A lone aspartate stood out on the helical part of the binding site on toxin RelG, where it lay among arginine, lysine and uncharged side chains beside a β-strand.

RelG sequence: MSGYELRITSSAAKSLMKLPRVEQKRIRTAVDALPADPRPHGVTKLSGTTDSYRIRVGNYRIVYTIDDGELIIVVVRIGHRKEVYNR

Starting nanobody: EVQLLESGGGEVQPGGSLRLSCAASGFPTNTLPDSWYRQAPGKQREWVSHIYYPGSTDYAESVKGRFTISRDNAKNTLYLQMSSLRAEDTAVYYCARWKESDDIYRLVWGQGTLVTVKP

Structure prediction before any mutation:
């Protein structure tokens, strides 16, 4: 069974590596699941783009693209929601 | 170009130990860690351990305290020392390293080495 190839942009990688290790681990778990389930429950498709998606992991949002033709997923942004947790 | 070749797998009794090696060509990045993953029959590939530049490590809870990742930069070799092995550790083990090209990181995998923990 072929799965999607997972890639990450340099900017997203740098953002990830700045986070506390607990958050890195949590985000890595969610991202590692994407090749087998590219559009998991709770995913948001981003309007105004083709094949861009967002998932939430705690206080972080992970933006990625899916190319169903080439079977490639690229994590393009990892960002904090900019507010205190769950107001 | 990054190429990875795992070795050291085999059959072992429960409670036993094995040391896996991963001979690499190319260079590790300073941004993303080198890793070990594993895949048991019928299951998805799962993360086992990371080693970061300059040397800090992290482990999945299921292997913490039993497995140790290390890296010899002079030999460009990644290791996984496994001890207190259990039947549930039976899997093909893969090393993985990120390769950067054109502001994109791709994860490069070895061919895998089979570890079987006999019941």
């Amino acid at each position: 069974m072929s799965g999607y190839e997972l890639r990450i942009t340099s900017s997203a990688a740098k953002s990830l590596m700045k986070l506390p290790r607990v958050e890195q681990k949590r985000i890595r778990t969610a991202v590692d699941a994407l090749p087998a389930d590219p559009r998991p429950h709770g995913v948001t498709k981003l309007s105004g783009t083709t094949d861009s998606y967002r998932i939430r992991v705690g206080n972080y949002r992970i933006v990625y693209t899916i190319d169903d033709g080439e079977l490639i997923i690229v994590v393009v942004r990892i960002g904090h929601r900019k507010e205190v947790y769950n107001r | 170009e990054v190429q990875l070749l795992e070795s050291g797998g085999g059959e072992v009794q429960p409670g036993g130990s094995l040391r896996l090696s991963c001979a690499a060509s190319g260079f590790p990045t300073n941004t993303l860690p080198d890793s070990w993953y594993r895949q048991a029959p019928g299951k998805q590939r799962e993360w086992v351990s990371h080693i970061y530049y300059p040397g800090s490590t992290d482990y999945a809870e299921s292997v913490k305290g039993r497995f140790t990742i290390s890296r010899d930069n002079a030999k460009n070799t990644l290791y996984l020392q496994m001890s207190s092995l259990r039947a549930e550790d039976t899997a093909v083990y893969y090393c993985a390293r990120w390769k950067e090209s054109d502001d994109i990181y791709r994860l490069v995998w070895g061919q895998g080495t089979l570890v079987t923990v006999k019941p």

All structures were generated by a model, and effects on binding were predicted by scoring them, not measured. Numbering is sequential along each chain and follows no antibody scheme. Residues belong to the nanobody unless assigned to RelG.

In the starting design, which served as the first baseline, D103 and Y105 of CDR3 formed backbone hydrogen bonds with RelG S10 and I8. CDR1 lay against RelG A13 and M17, CDR2 faced RelG R21 and R28, and framework Y37 hydrogen-bonded to the aspartate, RelG D32.

The T31→Y/Y52→F mutant ranked lower than the baseline. In CDR1, the larger Y31 left RelG A13 for RelG K14 and M17, while F52 in CDR2 kept the tyrosine's packing against RelG M17 and R21. Either the shifted contact or the missing hydroxyl may have been responsible.

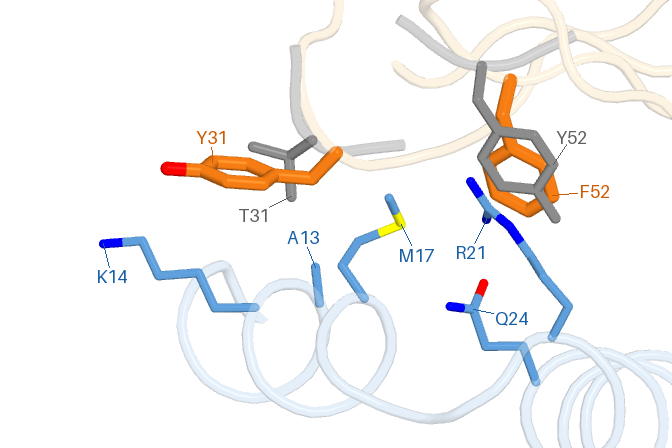
T31→Y and Y52→F, with old side chains gray, new ones orange, and RelG residues including A13, K14, M17 and R21 blue. Here and below, any dashes link polar atoms that lie close in one sampled model; the description keeps to bonds found in a majority of the models.

With I104→H/R106→M in CDR3, the modelled interface deteriorated sharply. H104 retained the isoleucine's contact with RelG R7 but not with RelG T9, and neutral M106 could not keep the salt bridge to RelG E5. E100 also lost its hydrogen bond to RelG S10. These losses probably outweighed the removal of a positive charge near RelG R7.

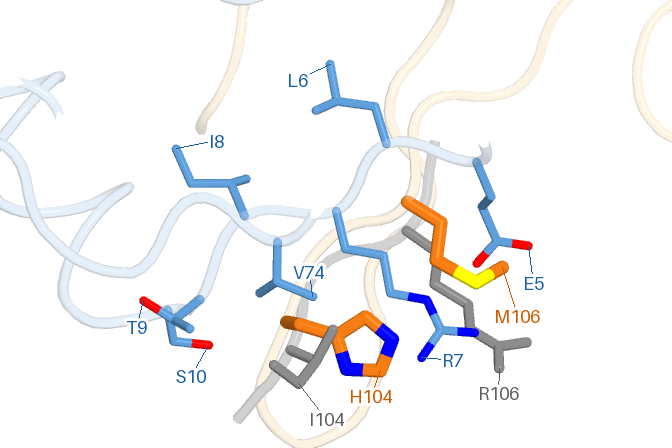
I104→H and R106→M beside RelG E5, R7 and T9.

T31→M/I104→D was predicted to be severely damaging. T31 had rested against RelG A13, and I104 against RelG R7 and T9. Although aspartate might have complemented the arginine, the mutant could not be placed reliably, so no new contacts were available to explain the result.

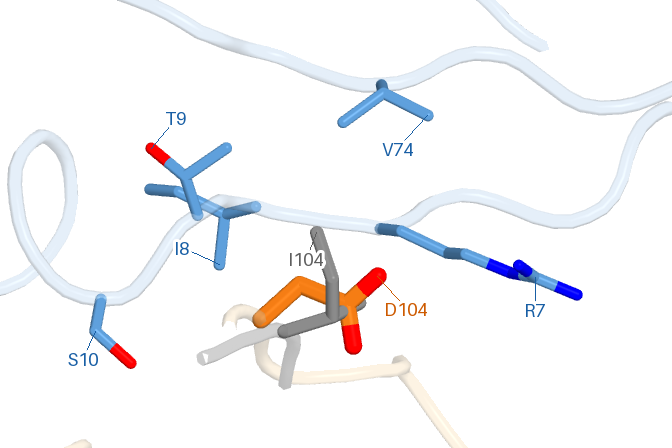
I104→D near RelG R7, T9 and S10.

Computed binding went down steeply for T31→F/H50→R/Y105→I, and no dependable binding mode emerged. H50 in CDR2 had lain against RelG R28, which an arginine might repel. Y105 had covered RelG I8, S10 and A13 with a ring that isoleucine lacks. Neither effect could be separated from the added bulk at position 31.

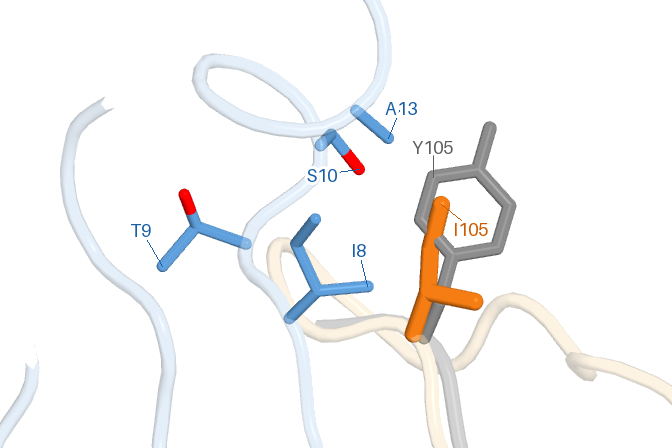
Y105→I with RelG I8, S10 and A13.

The T31→S/Y52→D/P54→D mutant scored far below the baseline. In CDR2, D52 formed salt bridges with RelG R21 and R28, and D54 also paired with RelG R21. However, the tyrosine's packing against RelG M17 and R21 disappeared, S31 gave up RelG A13, and S56 lost its hydrogen bond to RelG R21. In this combination, new ion pairs apparently did not make up for what was lost.

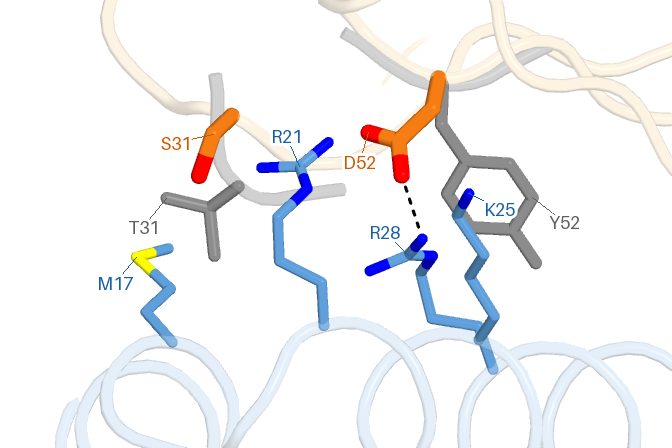
Y52→D and T31→S near RelG M17, R21 and R28, with the old binder superposed on the new pose.

H50→E/Y59→Q/W98→Q ranked much lower, with no trustworthy model of the complex. H50 had contacted RelG R28, Y59 had just brushed RelG K25, and W98 in CDR3 had lain on RelG I8. Replacing a large indole with a polar amide may have left that hydrophobic part of the strand uncovered, although this mutation was not isolated.

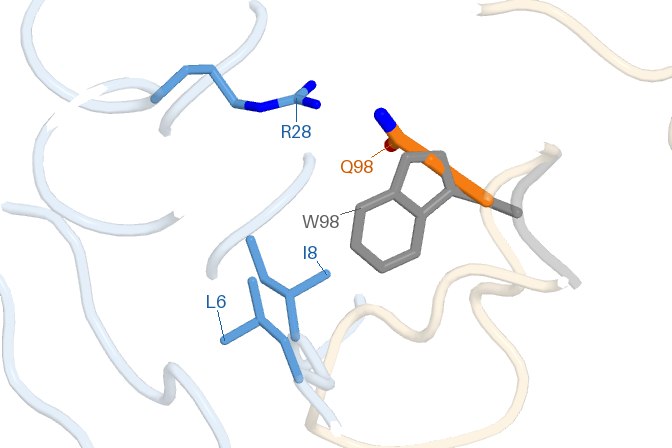
W98→Q near RelG L6, I8 and R28, with the mutant superposed on the earlier design's pose.

With P33→W/S56→D/I104→Y, the modelled interface improved, and this mutant became the baseline. P33 in CDR1 had only grazed RelG R28, whereas tryptophan packed against both RelG L16 and R28. D56 in CDR2 turned a hydrogen bond with RelG R21 into a salt bridge, and Y104 stayed against RelG R7. Fuller coverage of the helices and better charge pairing plausibly both helped, although neither was tested alone.

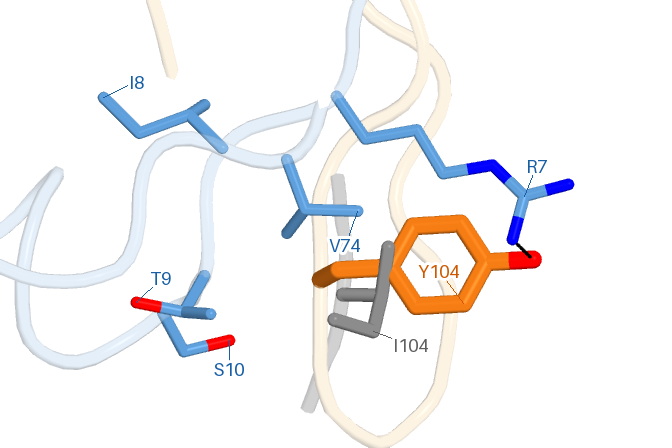
I104→Y alongside RelG R7, T9 and S10.

For L32→N/H50→D/Y104→Q, computed binding went down markedly, and the nanobody's position became uncertain. L32 had covered RelG A13 and M17, a nonpolar patch that asparagine would be expected to suit poorly. The mutant also lacked the H50 ring, by now hydrogen-bonded to RelG R28, and the Y104 ring that had lain on RelG R7.

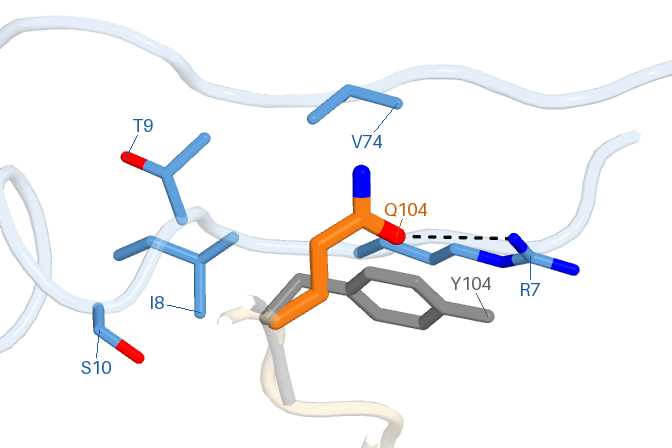
Y104→Q next to RelG R7 and T9.

L32→V/Y104→Q/R106→G was predicted to be highly damaging and gave no credible complex. Every mutation shrank a contacting side chain: L32 had met RelG A13 and M17, Y104 RelG R7, and R106 RelG E5. Besides removing surface, glycine may have loosened the CDR3 segment that paired with the target's strand.

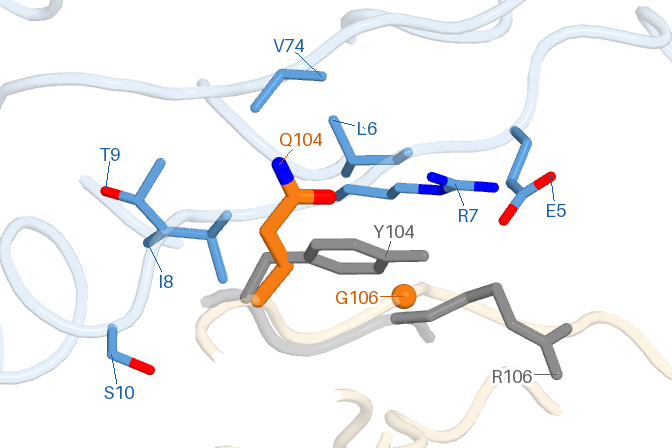
Y104→Q and R106→G along RelG E5, R7 and T9.

The L32→R/D56→F/Y104→F mutant scored far below the baseline, and its placement was unreliable. It put a charge where leucine had faced RelG A13 and M17, and removed the carboxylate that paired with RelG R21. These seemed likelier causes than the loss of a hydroxyl beside RelG R7, but the mutations could not be told apart.

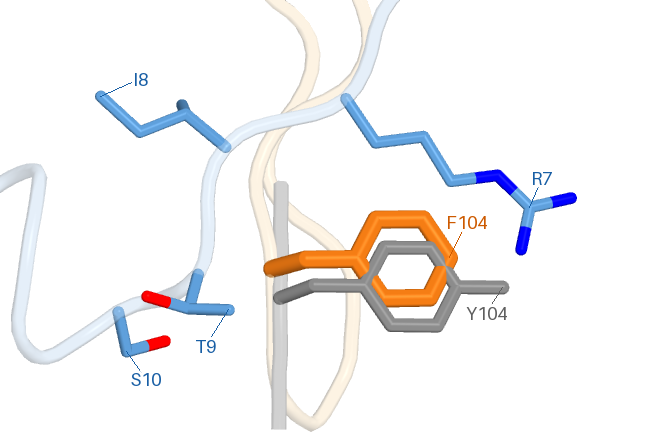
Y104→F with RelG R7, T9 and S10.

Y52→D/Y104→E/L107→K was predicted to be advantageous and was carried forward as the baseline. E104 kept the packing against RelG R7 and added a salt bridge to it, plus a backbone-mediated hydrogen bond with RelG S10. K107 preserved the leucine's backbone pairing and packing with RelG L6 while reaching RelG D32 with its charge. D52 exchanged packing against RelG R21 and a hydrogen bond to RelG R28 for a salt bridge with RelG R21. Y52→D had earlier appeared in a much poorer mutant, suggesting that its value depended on context or that the gain came from CDR3, where ion pairs were added on top of existing contacts.

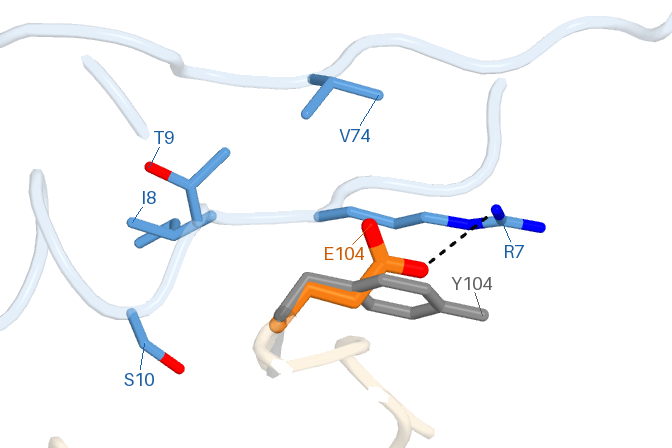
Y104→E beside RelG R7, T9 and S10.

After W33→K/H50→Q/W98→F, the modelled interface deteriorated greatly, leaving no well-defined binding mode. In the baseline, W33 spanned RelG I8, L16, R28 and D32 and hydrogen-bonded to the last, H50 engaged RelG R28, and W98 covered RelG L6, R7 and I8. Lysine probably could not fill the indole's place and may have repelled RelG R28, while phenylalanine offered the strand less surface.

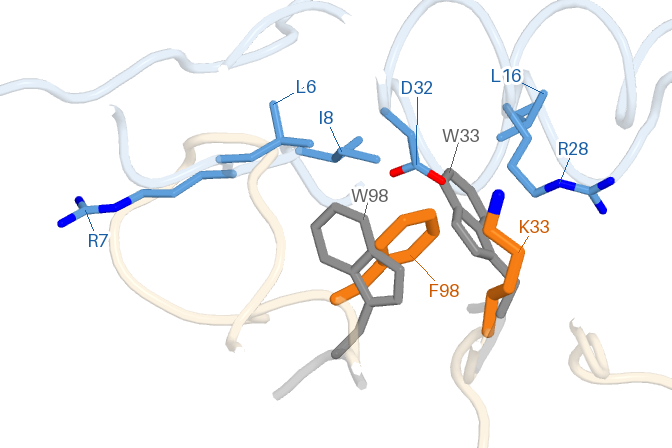
W33→K and W98→F near RelG I8, L16, R28 and D32, with the mutant superposed on the earlier design's pose.

H50→W/D56→Q/Y105→W was predicted to be tolerated, ranking about level with the baseline, which was retained. W50 lost the hydrogen bond to RelG R28 but still packed there, and it also reached RelG T29 and hydrogen-bonded to RelG D32. Q56 touched RelG R21 without a salt bridge, and W105 kept the backbone bond to RelG I8 but not the packing against RelG S10 and A13. Gains at position 50 may have offset the losses elsewhere.

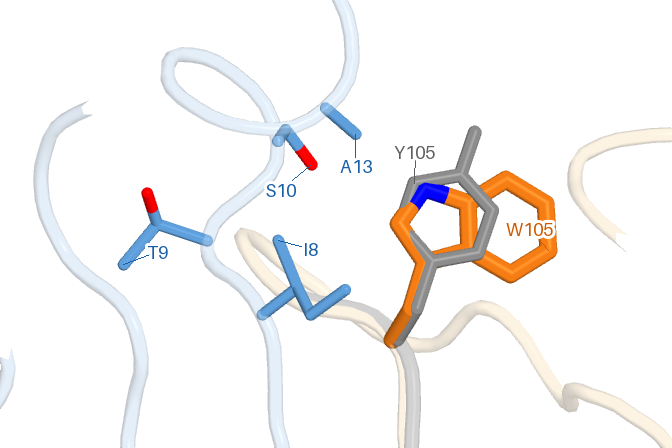
Y105→W near RelG I8, S10 and A13.

The D58→L/D103→S/Y105→R mutant ranked lower. S103 and R105 maintained the backbone bonds to RelG S10 and I8, and R105 packed against RelG I8 and A13. The clearest loss was in CDR2, where D58 had formed a salt bridge with RelG K25 and leucine scarcely reached the target. Whether the cost lay with that poorly engaged leucine or with a more positive charge facing a basic site remained unclear.

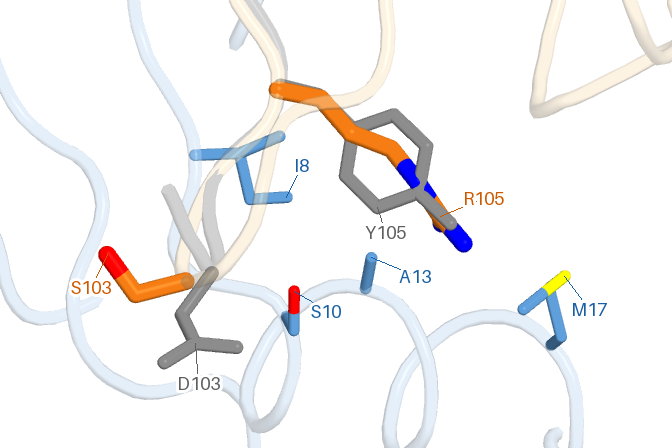
Y105→R and D103→S with RelG I8, S10 and A13.

With N30→D/E104→Y/K107→T, computed binding went down sharply, and no reliable complex was obtained. N30 had made no consistent contact, whereas E104 and K107 had paired with RelG R7 and D32. Removing both charges was a plausible cause. However, an earlier baseline had carried Y104 and an uncharged L107, so threonine itself or D30 may also have contributed.

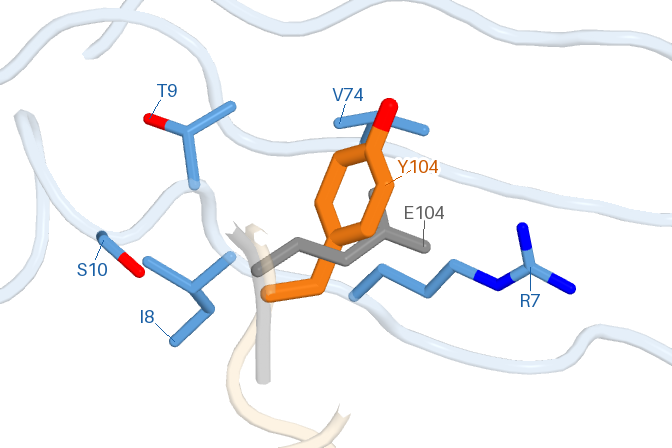
E104→Y next to RelG R7, T9 and S10.

H50→S/D52→K/W98→L scored far below the baseline and could not be positioned with confidence. Lysine reversed the charge that had paired with RelG R21, presumably introducing repulsion. Serine and leucine also removed the rings that had rested on RelG R28 and on RelG L6, R7 and I8.

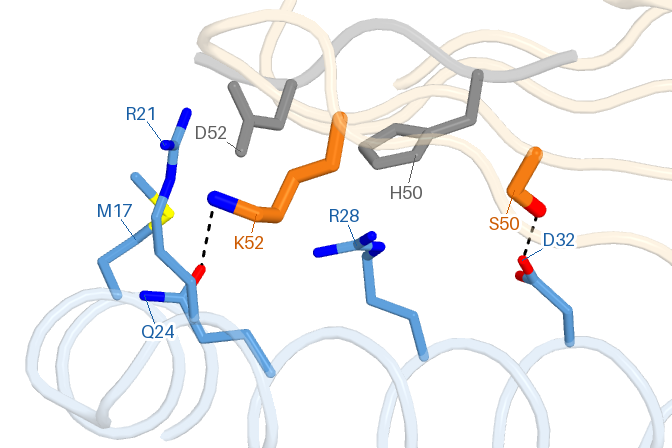
D52→K and H50→S facing RelG R21, R28 and D32.

The P54→Y/D58→G mutant ranked higher and replaced the baseline. Proline had made no lasting contact, whereas Y54 packed against RelG R21, and aromatic rings generally suit the flat, charged end of arginine. G58 gave up the salt bridge to RelG K25, indicating that this pair was dispensable here, and D52 no longer paired with RelG R21. Meanwhile, S35 and Y37 gained hydrogen bonds to RelG D32. Those bonds had also appeared in the lower-ranked D58→L mutant, so the new ring or the flexibility of glycine seemed a likelier source of the gain.

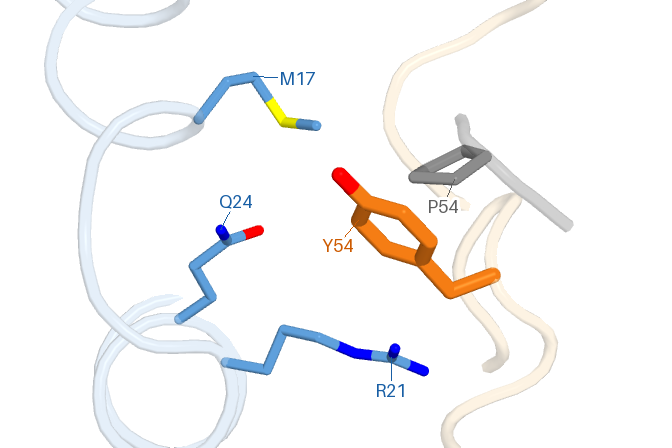
P54→Y near RelG M17, R21 and Q24.

This mutant was the best design overall and ranked far higher than the starting nanobody, with a confidently predicted interface. Relative to the start, it carried P33→W/Y52→D/P54→Y/S56→D/D58→G/I104→E/L107→K.

Final nanobody: EVQLLESGGGEVQPGGSLRLSCAASGFPTNTLWDSWYRQAPGKQREWVSHIDYYGDTGYAESVKGRFTISRDNAKNTLYLQMSSLRAEDTAVYYCARWKESDDEYRKVWGQGTLVTVKP

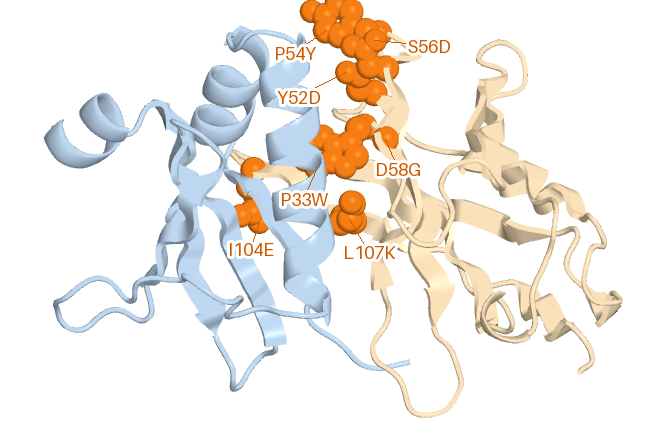
The whole final complex, with RelG pale blue, the nanobody pale orange, and side chains that differ from the start as orange spheres.

Taken together, the predictions favored a binder whose CDR3 backbone paired with RelG S10, I8 and L6 through positions 103, 105 and 107, with W98 covering the same strand. Long charged side chains that could both pack and form salt bridges suited this segment: glutamate at 104 for RelG R7 and lysine at 107 for RelG D32. That aspartate also accepted hydrogen bonds from W33, S35, Y37 and W47.

On the helices, the predictions favored leucine at 32 against RelG A13, tryptophan at 33 across RelG L16, R28 and V31, and a CDR2 that offered each arginine both a ring and an acid. H50 and D52 served RelG R28, while Y54 and D56 served RelG R21. The disfavored combinations included those that put positive charge at 33, 50 or 52, made position 32 polar, shrank W98, or replaced R106 with a neutral residue. Because every mutant carried several mutations, these preferences were inferred from combinations rather than established position by position.